The target is the PTS EIIA type-2 domain of the multiphosphoryl transfer protein from Escherichia coli O157:H7. Its binding site combines a helical face with neighbouring strands and loops.

Target sequence: PLLALENIFVDQAFSNKEQAIQFLCGNLGVNGRTEHPFELEEDVWQREEIVTTGVGFGVAIPHTKSQWIRHSSISIARLAKPVDWQSEMGEVELVIMLTLGANEGMNHVKVFSQLARKLVNKNFRQSLFAAQDAQSILTLLETE

Starting minibinder, 63 residues: MSRKERLLRRFIRRFERVKSPDDAEEFEEILEEALREAEENGLDPLEVFVAALIYLASKRKNQ

Folding the sequences together gives this model.
Amino acid sequence: PLLALENIFVDQAFSNKEQAIQFLCGNLGVNGRTEHPFELEEDVWQREEIVTTGVGFGVAIPHTKSQWIRHSSISIARLAKPVDWQSEMGEVELVIMLTLGANEGMNHVKVFSQLARKLVNKNFRQSLFAAQDAQSILTLLETE
Amino acid sequence: MSRKERLLRRFIRRFERVKSPDDAEEFEEILEEALREAEENGLDPLEVFVAALIYLASKRKNQ
């Protein structure tokens, strides 16, 4: 499944963007979503270095389509403190990393369109930042 | 400007018709159609997704 409890973290204290991306890619290795977490991380950085992925709303969306991912995954870290994402859109308090398999087509359009709808909604963002734990975040993301 | 950059800008202009950024249902419908069309036109759907969010966030910072 694209969303899974083991890929959602709350109140994570990272010193910088590098630690956040490394943590989330490493977690996918632990959970069997990739057998090659270092190569996956390199693919995420190849995209991130072109132009930073801070999108506003306190959110960053590092992403890649990668041959190194076995199962397309959304990884989420809500941050204990804002992190500089080198973005004109501001500091980041929520990281949503999207790592898709290189050959997956538009299998996830509904999930992404619904995610975007939720992220642009102020009340939804307030609920995300008030959530008590990872399970609560998962429930918010799966609810219409 | 490359062909892909021009096409991405054309896709993002669809969101100019979203009259209330807080009314996310219209945004979702336009985005879903754009994501389905992206690959047919040689665009990475993830880039469309990210650019759409940036566009909407930028509209809200306009105060």
């Amino acid at each position: 499944p694209l969303l899974a409890l083991e890929n959602i973290f709350v109140d994570q204290a990272f010193s910088n963007k590098e630690q956040a991306i490394q943590f989330l890619c490493g977690n996918l290795g632990v959970n069997g979503r990739t057998e090659h977490p270092f190569e996956l991380e390199e693919d995420v950085w190849q995209r991130e270095e072109i132009v930073t992925t801070g999108v506003g709303f306190g959110v960053a969306i590092p992403h890649t389509k990668s041959q190194w991912i076995r199962h397309s995954s959304i990884s989420i870290a809500r941050l204990a403190k804002p992190v500089d994402w080198q973005s004109e859109m501001g500091e980041v308090e929520l990281v949503i990393m999207l790592t898709l398999g290189a050959n997956e087509g538009m299998n996830h359009v509904k999930v992404f369109s619904q995610l975007a709808r939720k992220l642009v909604n102020k009340n939804f963002r307030q609920s995300l930042f008030a959530a008590q734990d990872a399970q609560s975040i998962l429930t918010l993301l799966e609810t219409e | 400007m490359s062909r892909k950059e021009r096409l991405l800008r054309r896709f993002i202009r669809r969101f100019e018709r979203v009259k209330s950024p807080d009314d996310a249902e219209e945004f979702e419908e336009i985005l879903e159609e754009a994501l389905r069309e992206a690959e047919e036109n040689g665009l990475d759907p993830l880039e469309v997704f990210v650019a759409a969010l940036i566009y909407l966030a930028s509209k809200r910072k306009n105060q």

All structures and binding effects here are computed; none is measured.

At the start, the binder's second helix lies along target Val109 to Val120. Its third helix sets Leu46, Phe49, Val50 and Leu53 against a largely hydrophobic target surface including Val55, Ile61, Leu98 and Phe112. Each design is made from the running best, and its substitutions carry forward only if it takes that place.

The first design, Arg17Glu/Glu39Val/Pro45Glu, leaves predicted affinity about level. Binder Val39 still touches target Gly105 and Met106 but cannot form the salt bridge to target Lys65. Binder Glu45 takes that bridge over, perhaps compensating, while position 17 makes no steady contact.

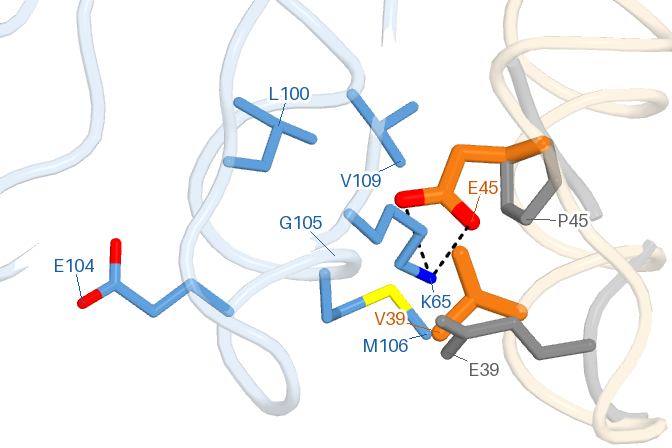
Glu39Val/Pro45Glu near target Lys65 and Met106, with old side chains gray, new ones orange and target residues blue. Each close-up shows one of several predicted models, with close polar atoms joined by dashes; the text counts only contacts that most of the models share.

With Glu32Ser/Glu39Trp/Glu47Asp, the binder is expected to bind less tightly. Binder positions 32 and 39 give up salt bridges to target Lys110 and Lys65, although Ser32 hydrogen-bonds to target Ser113 and Asp47 keeps the glutamate's partners. The shorter serine or bulky tryptophan may be costly, but neither is isolated.

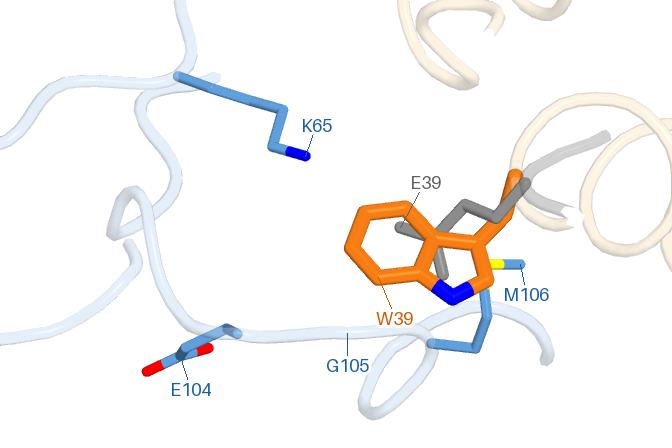
Glu39Trp beside target Lys65, Gly105 and Met106.

Given Phe11Leu/Ala24Tyr/Ile54Arg, modelled binding improves slightly, making this the running best. Binder Tyr24 reaches beyond target Arg117 to Val120 and Asn121. Binder Arg54 preserves packing against target Val55 and Met89 and adds a hydrogen bond to the target's Gly54 backbone. Either could help; binder position 11 has no steady contact.

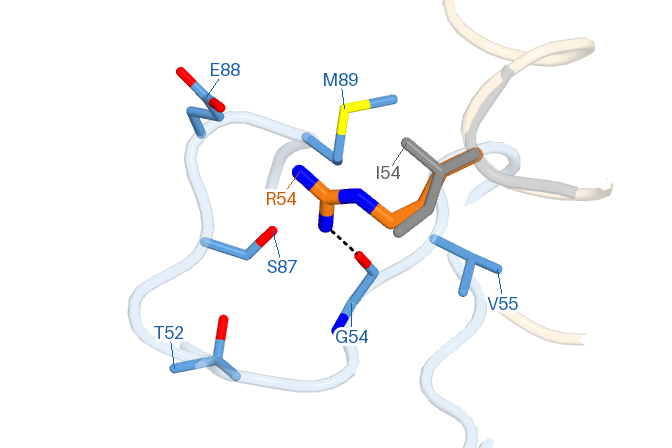
Ile54Arg beside target Gly54, Val55 and Met89.

Once Pro45Val/Glu47Gln is introduced, the binder is predicted to hold more loosely. Binder Val45 meets target Met106, but neutral Gln47 loses the salt bridge to target Arg47 and the hydrogen bond to target His63. That may contribute, though the two substitutions cannot be separated here.

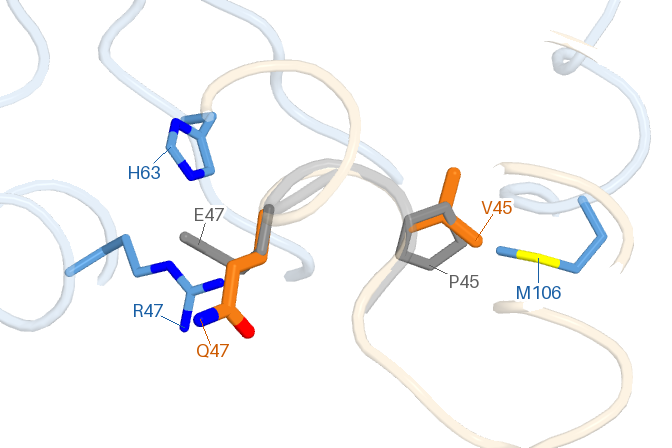
Pro45Val/Glu47Gln with target Arg47, His63 and Met106.

Glu28Asp/Leu35Pro is computed to bind more weakly than the running best. Binder Glu28 had bridged to target Arg117, and Leu35 had rested on target Val109; neither replacement holds a steady contact, and the binder shifts on the target. Proline, lacking a backbone amide hydrogen, plausibly disrupts the second helix.

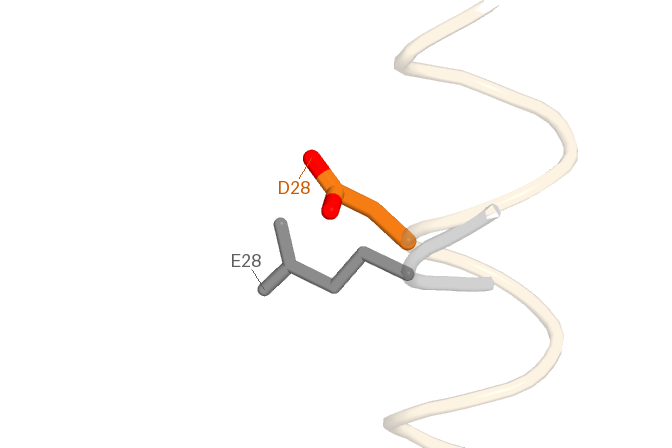
Glu28Asp, with the old binder laid onto the new pose.

Leu31Val/Arg36Trp/Glu47Gln brings little change in predicted affinity. Binder Val31 still touches target Ser113, and Trp36 covers target Met106 as well as Val109. Binder Gln47 again loses its polar partners, so either they are dispensable or the added packing offsets them.

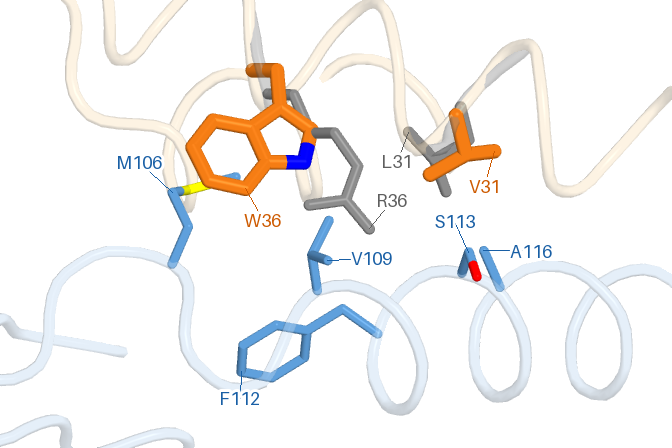
Leu31Val/Arg36Trp against target Met106, Val109 and Ser113.

With Glu39Val/Arg54Lys/Leu56Met, tighter binding is expected, and this becomes the running best. Binder Val39 places a nonpolar side chain against target Gly105 and Met106, giving up the Lys65 bridge. Binder Lys54 hydrogen-bonds to the target backbone at Thr52 instead of Gly54, and Met56 stays on target Val120. Binder Leu35 also gains target Phe112 and Ser113, but it did so in the first design without benefit, so the credit remains uncertain.

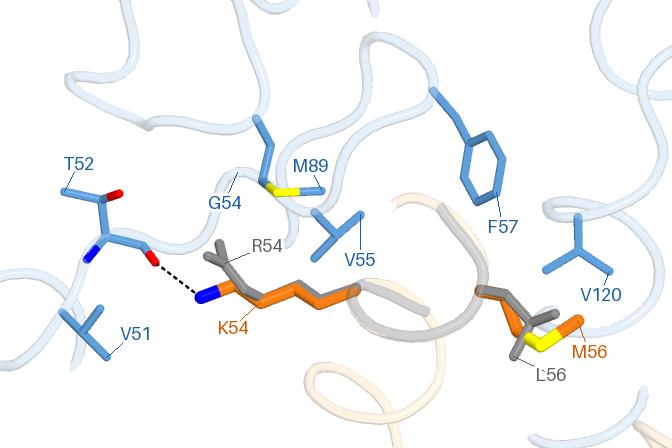
Arg54Lys/Leu56Met with target Thr52, Val55 and Val120.

Given Phe27Val/Glu28Asn/Glu32Ala, modelled binding is greatly diminished. Binder Phe27 had spanned target Ala116, Arg117 and Val120, which the small valine no longer steadily reaches. Binder Asn28 makes hydrogen bonds but loses the salt bridge to target Arg117. Since binder position 32 was already marginal, the lost ring and the lost charge at 28 are the likelier causes.

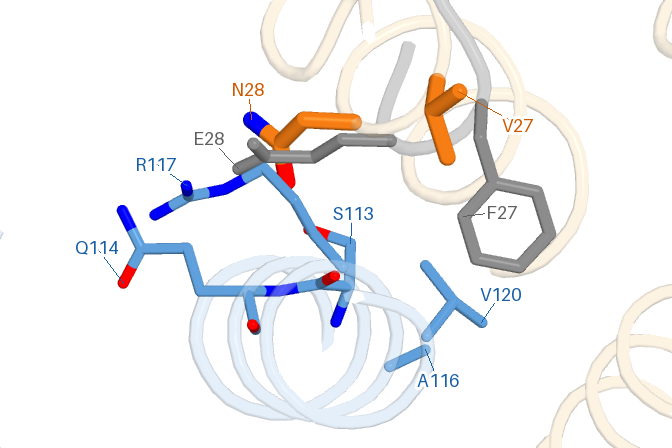
Phe27Val/Glu28Asn facing target Ser113, Ala116, Arg117 and Val120.

Once Lys54Arg/Ala57His is made, the binder is predicted to bind as before. Binder His57 keeps the alanine's contacts with target Gly56 and Phe57, adding target Met89 and a hydrogen bond to the Phe57 backbone. Binder Arg54 returns to the target's Gly54 backbone. The extra contacts bring no evident advantage.

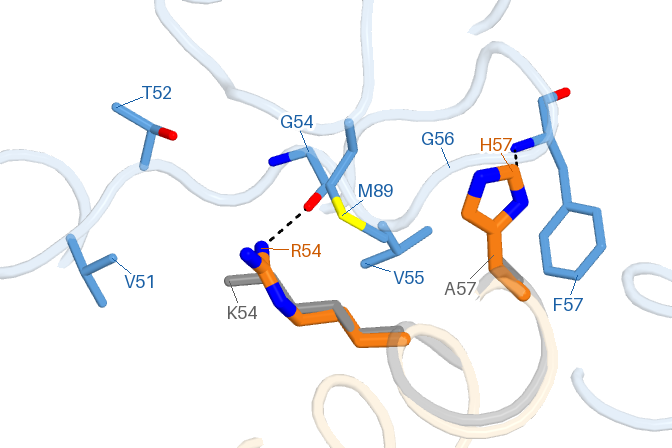
Lys54Arg/Ala57His along target Gly54, Phe57 and Met89.

Glu25Ala/Ala57His/Arg60Gln is computed to be on par with the running best. Binder His57 repeats those contacts, and Glu25 had only grazed target Arg117. Binder Gln60 preserves the hydrogen bond to the target's Val120 backbone, which apparently needs no positive charge.

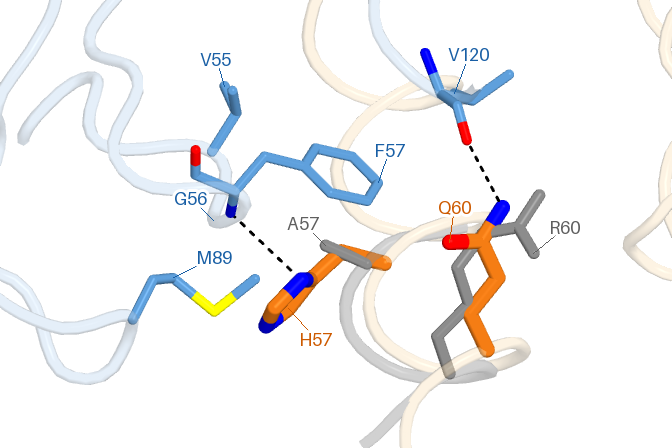
Ala57His/Arg60Gln near target Phe57, Met89 and Val120.

Pro45Glu/Ala57His yields roughly equal predicted affinity. Where proline had no steady contact, binder Glu45 bridges to target Lys65 and hydrogen-bonds to target His108, while His57 again reaches target Met89. Binder Asp44 loses its contact with target Lys65, so gains and losses may cancel.

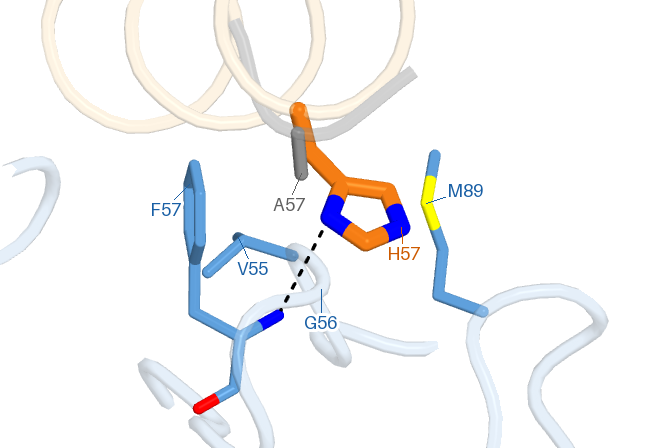
Ala57His beside target Gly56, Phe57 and Met89.

With Leu46Val/Val50His, the binder is expected to bind about as tightly. Binder Val46 retains target His63, Leu98, Leu100 and Phe112 despite its smaller size. Binder His50 trades target Ile61 for packing and a backbone hydrogen bond at target Thr53, suggesting room for a polar group at the edge of this patch.

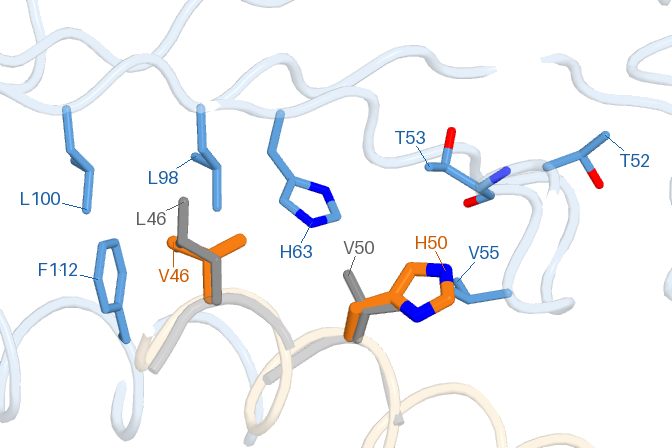
Leu46Val/Val50His against target Thr53, His63, Leu98 and Phe112.

Given Glu26Lys/Ala57His, modelled binding improves, and the design becomes the running best. Binder His57 adds packing against target Met89, this time without the backbone hydrogen bond, and binder Lys54 joins it there. Histidine brought no gain in three earlier combinations, which points toward binder Lys26 or the pairing. Yet position 26 has no steady target contact, so the contacts do not explain the improvement.

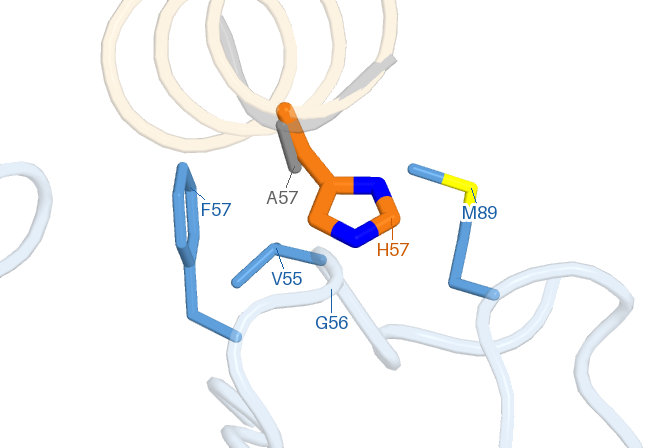
Ala57His with target Val55, Gly56, Phe57 and Met89.

Once Ser2Thr/Lys54Arg/Tyr55Ala is in place, predicted binding stays much as before. Binder positions 2 and 55 have no steady contacts in either form. Binder Arg54 moves the backbone hydrogen bond from target Thr52 to Gly54, and either long basic side chain seems to serve.

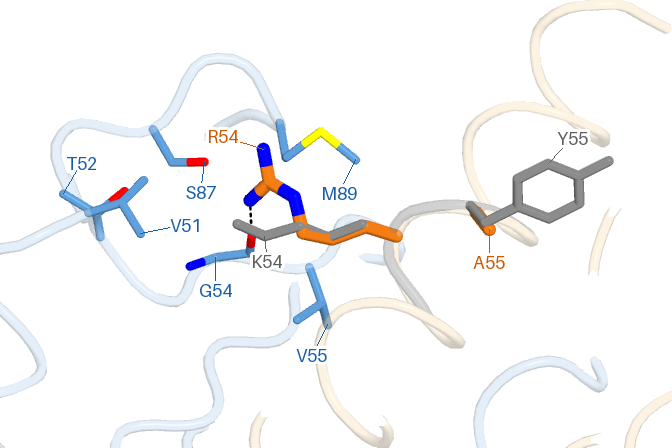
Lys54Arg/Tyr55Ala with target Thr52, Gly54 and Met89.

Arg3Ala/Asp22Tyr/Glu25Arg is computed to roughly match the running best. Of the three, only binder Arg25 engages the target, bridging to its Glu144 while pressing against its like-charged Arg117. Binder Phe27 also loses its packing without a net penalty, which cautions against blaming that ring alone for the earlier large loss.

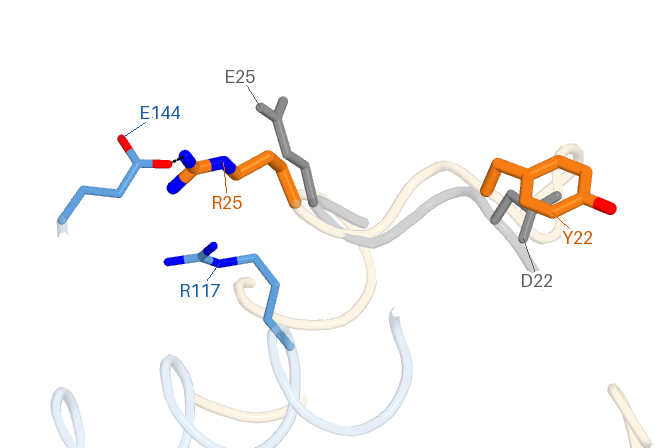
Asp22Tyr/Glu25Arg with target Arg117 and Glu144.

Val39Leu/Glu47Arg/Lys54Thr leaves predicted affinity about unchanged. Binder Leu39 keeps target Met106, but the new arginine forfeits the salt bridge to target Arg47, and the short Thr54 loses the hydrogen bond to target Thr52. The contacts do not show why these losses are tolerated.

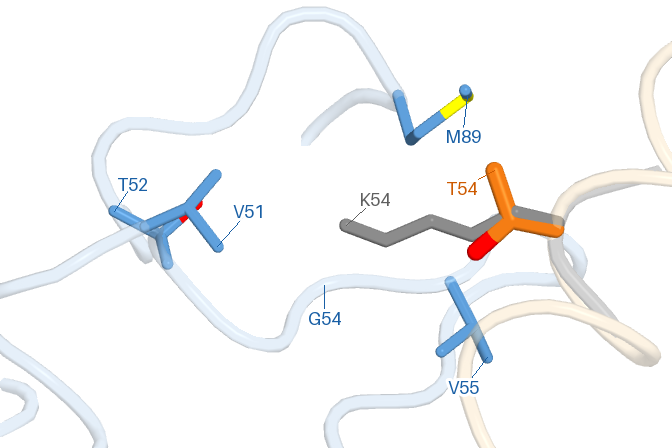
Lys54Thr near target Thr52, Val55 and Met89.

With Lys54Arg/Arg60Gln, similarly tight binding is expected. Binder Arg54 now hydrogen-bonds to the target backbone at both Thr52 and Gly54, but approaches target Arg47, where repulsion may offset the extra bond. Binder Gln60 again holds the target's Val120 backbone.

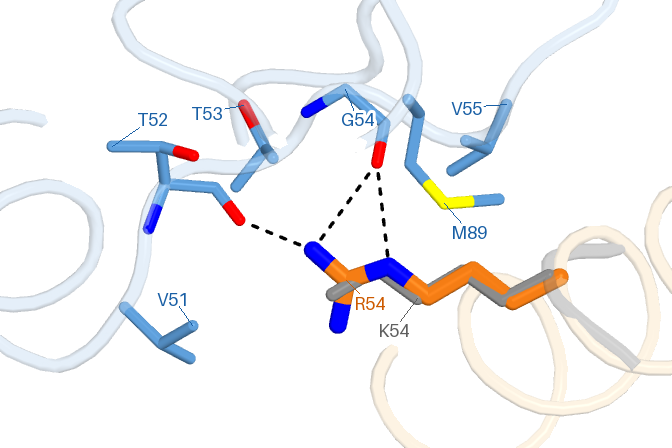
Lys54Arg beside target Thr52, Gly54 and Val55.

Given Phe49Met/Met56Ile, modelled binding is essentially unaltered. Binder Met49 loses target Ile61 but retains Leu98, Phe112, Leu115 and Ala116, so a flexible hydrophobic chain seems able to replace the ring. Binder Ile56 only brushes target Val120, where methionine had packed.

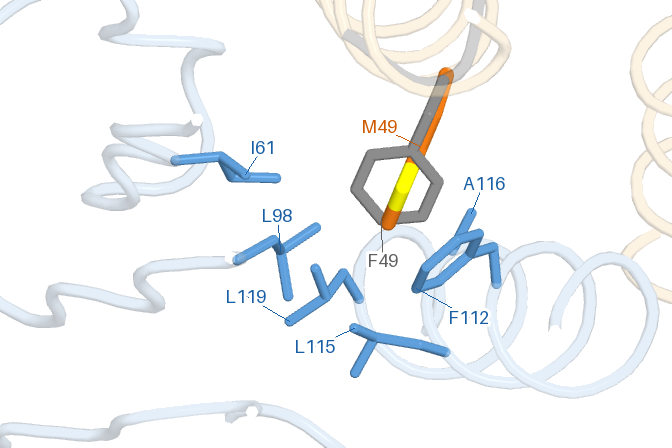
Phe49Met among target Ile61, Leu98, Phe112 and Leu115.

The overall best is the design that added Glu26Lys/Ala57His. It carries Phe11Leu/Ala24Tyr/Glu26Lys/Glu39Val/Ile54Lys/Leu56Met/Ala57His relative to the start and is predicted to bind far better, with a confidently modelled interface.

Final sequence: MSRKERLLRRLIRRFERVKSPDDYEKFEEILEEALREAVENGLDPLEVFVAALKYMHSKRKNQ

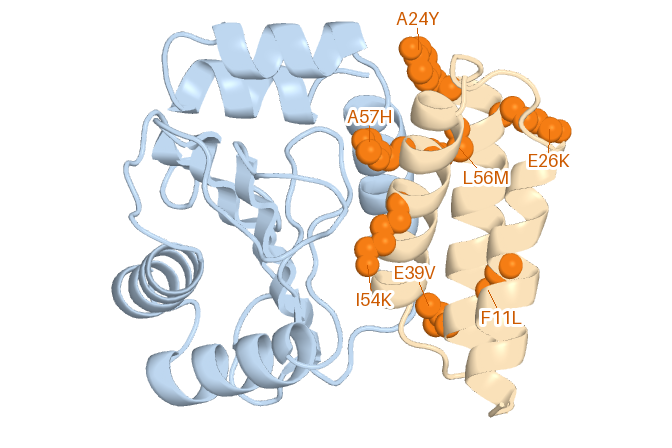
The final complex, with the target pale blue, the binder pale orange and side chains that differ from the start as orange spheres.

The predictions favor a binder whose third helix lays hydrophobic side chains at 46, 49 and 53 across target Ile61, Leu98, Phe112 and Ala116, with some latitude in shape at 46 and 49, and valine or histidine at 50. On the second helix, they favor keeping Phe27 and Glu28 against target Arg117, and Leu35 against target Val109. Around this core, the predicted gains come in combinations that include binder Tyr24, Lys26, Val39, Met56, His57 and a long basic residue at 54 that reaches the target backbone, though none is tested alone.

Charge at binder positions 47 and 60 looks negotiable, and extra polar contacts often bring no predicted benefit. The changes to avoid are chiefly on the second helix: a proline within it, and combinations that shorten Phe27, Glu28 or Glu32, above all the three together.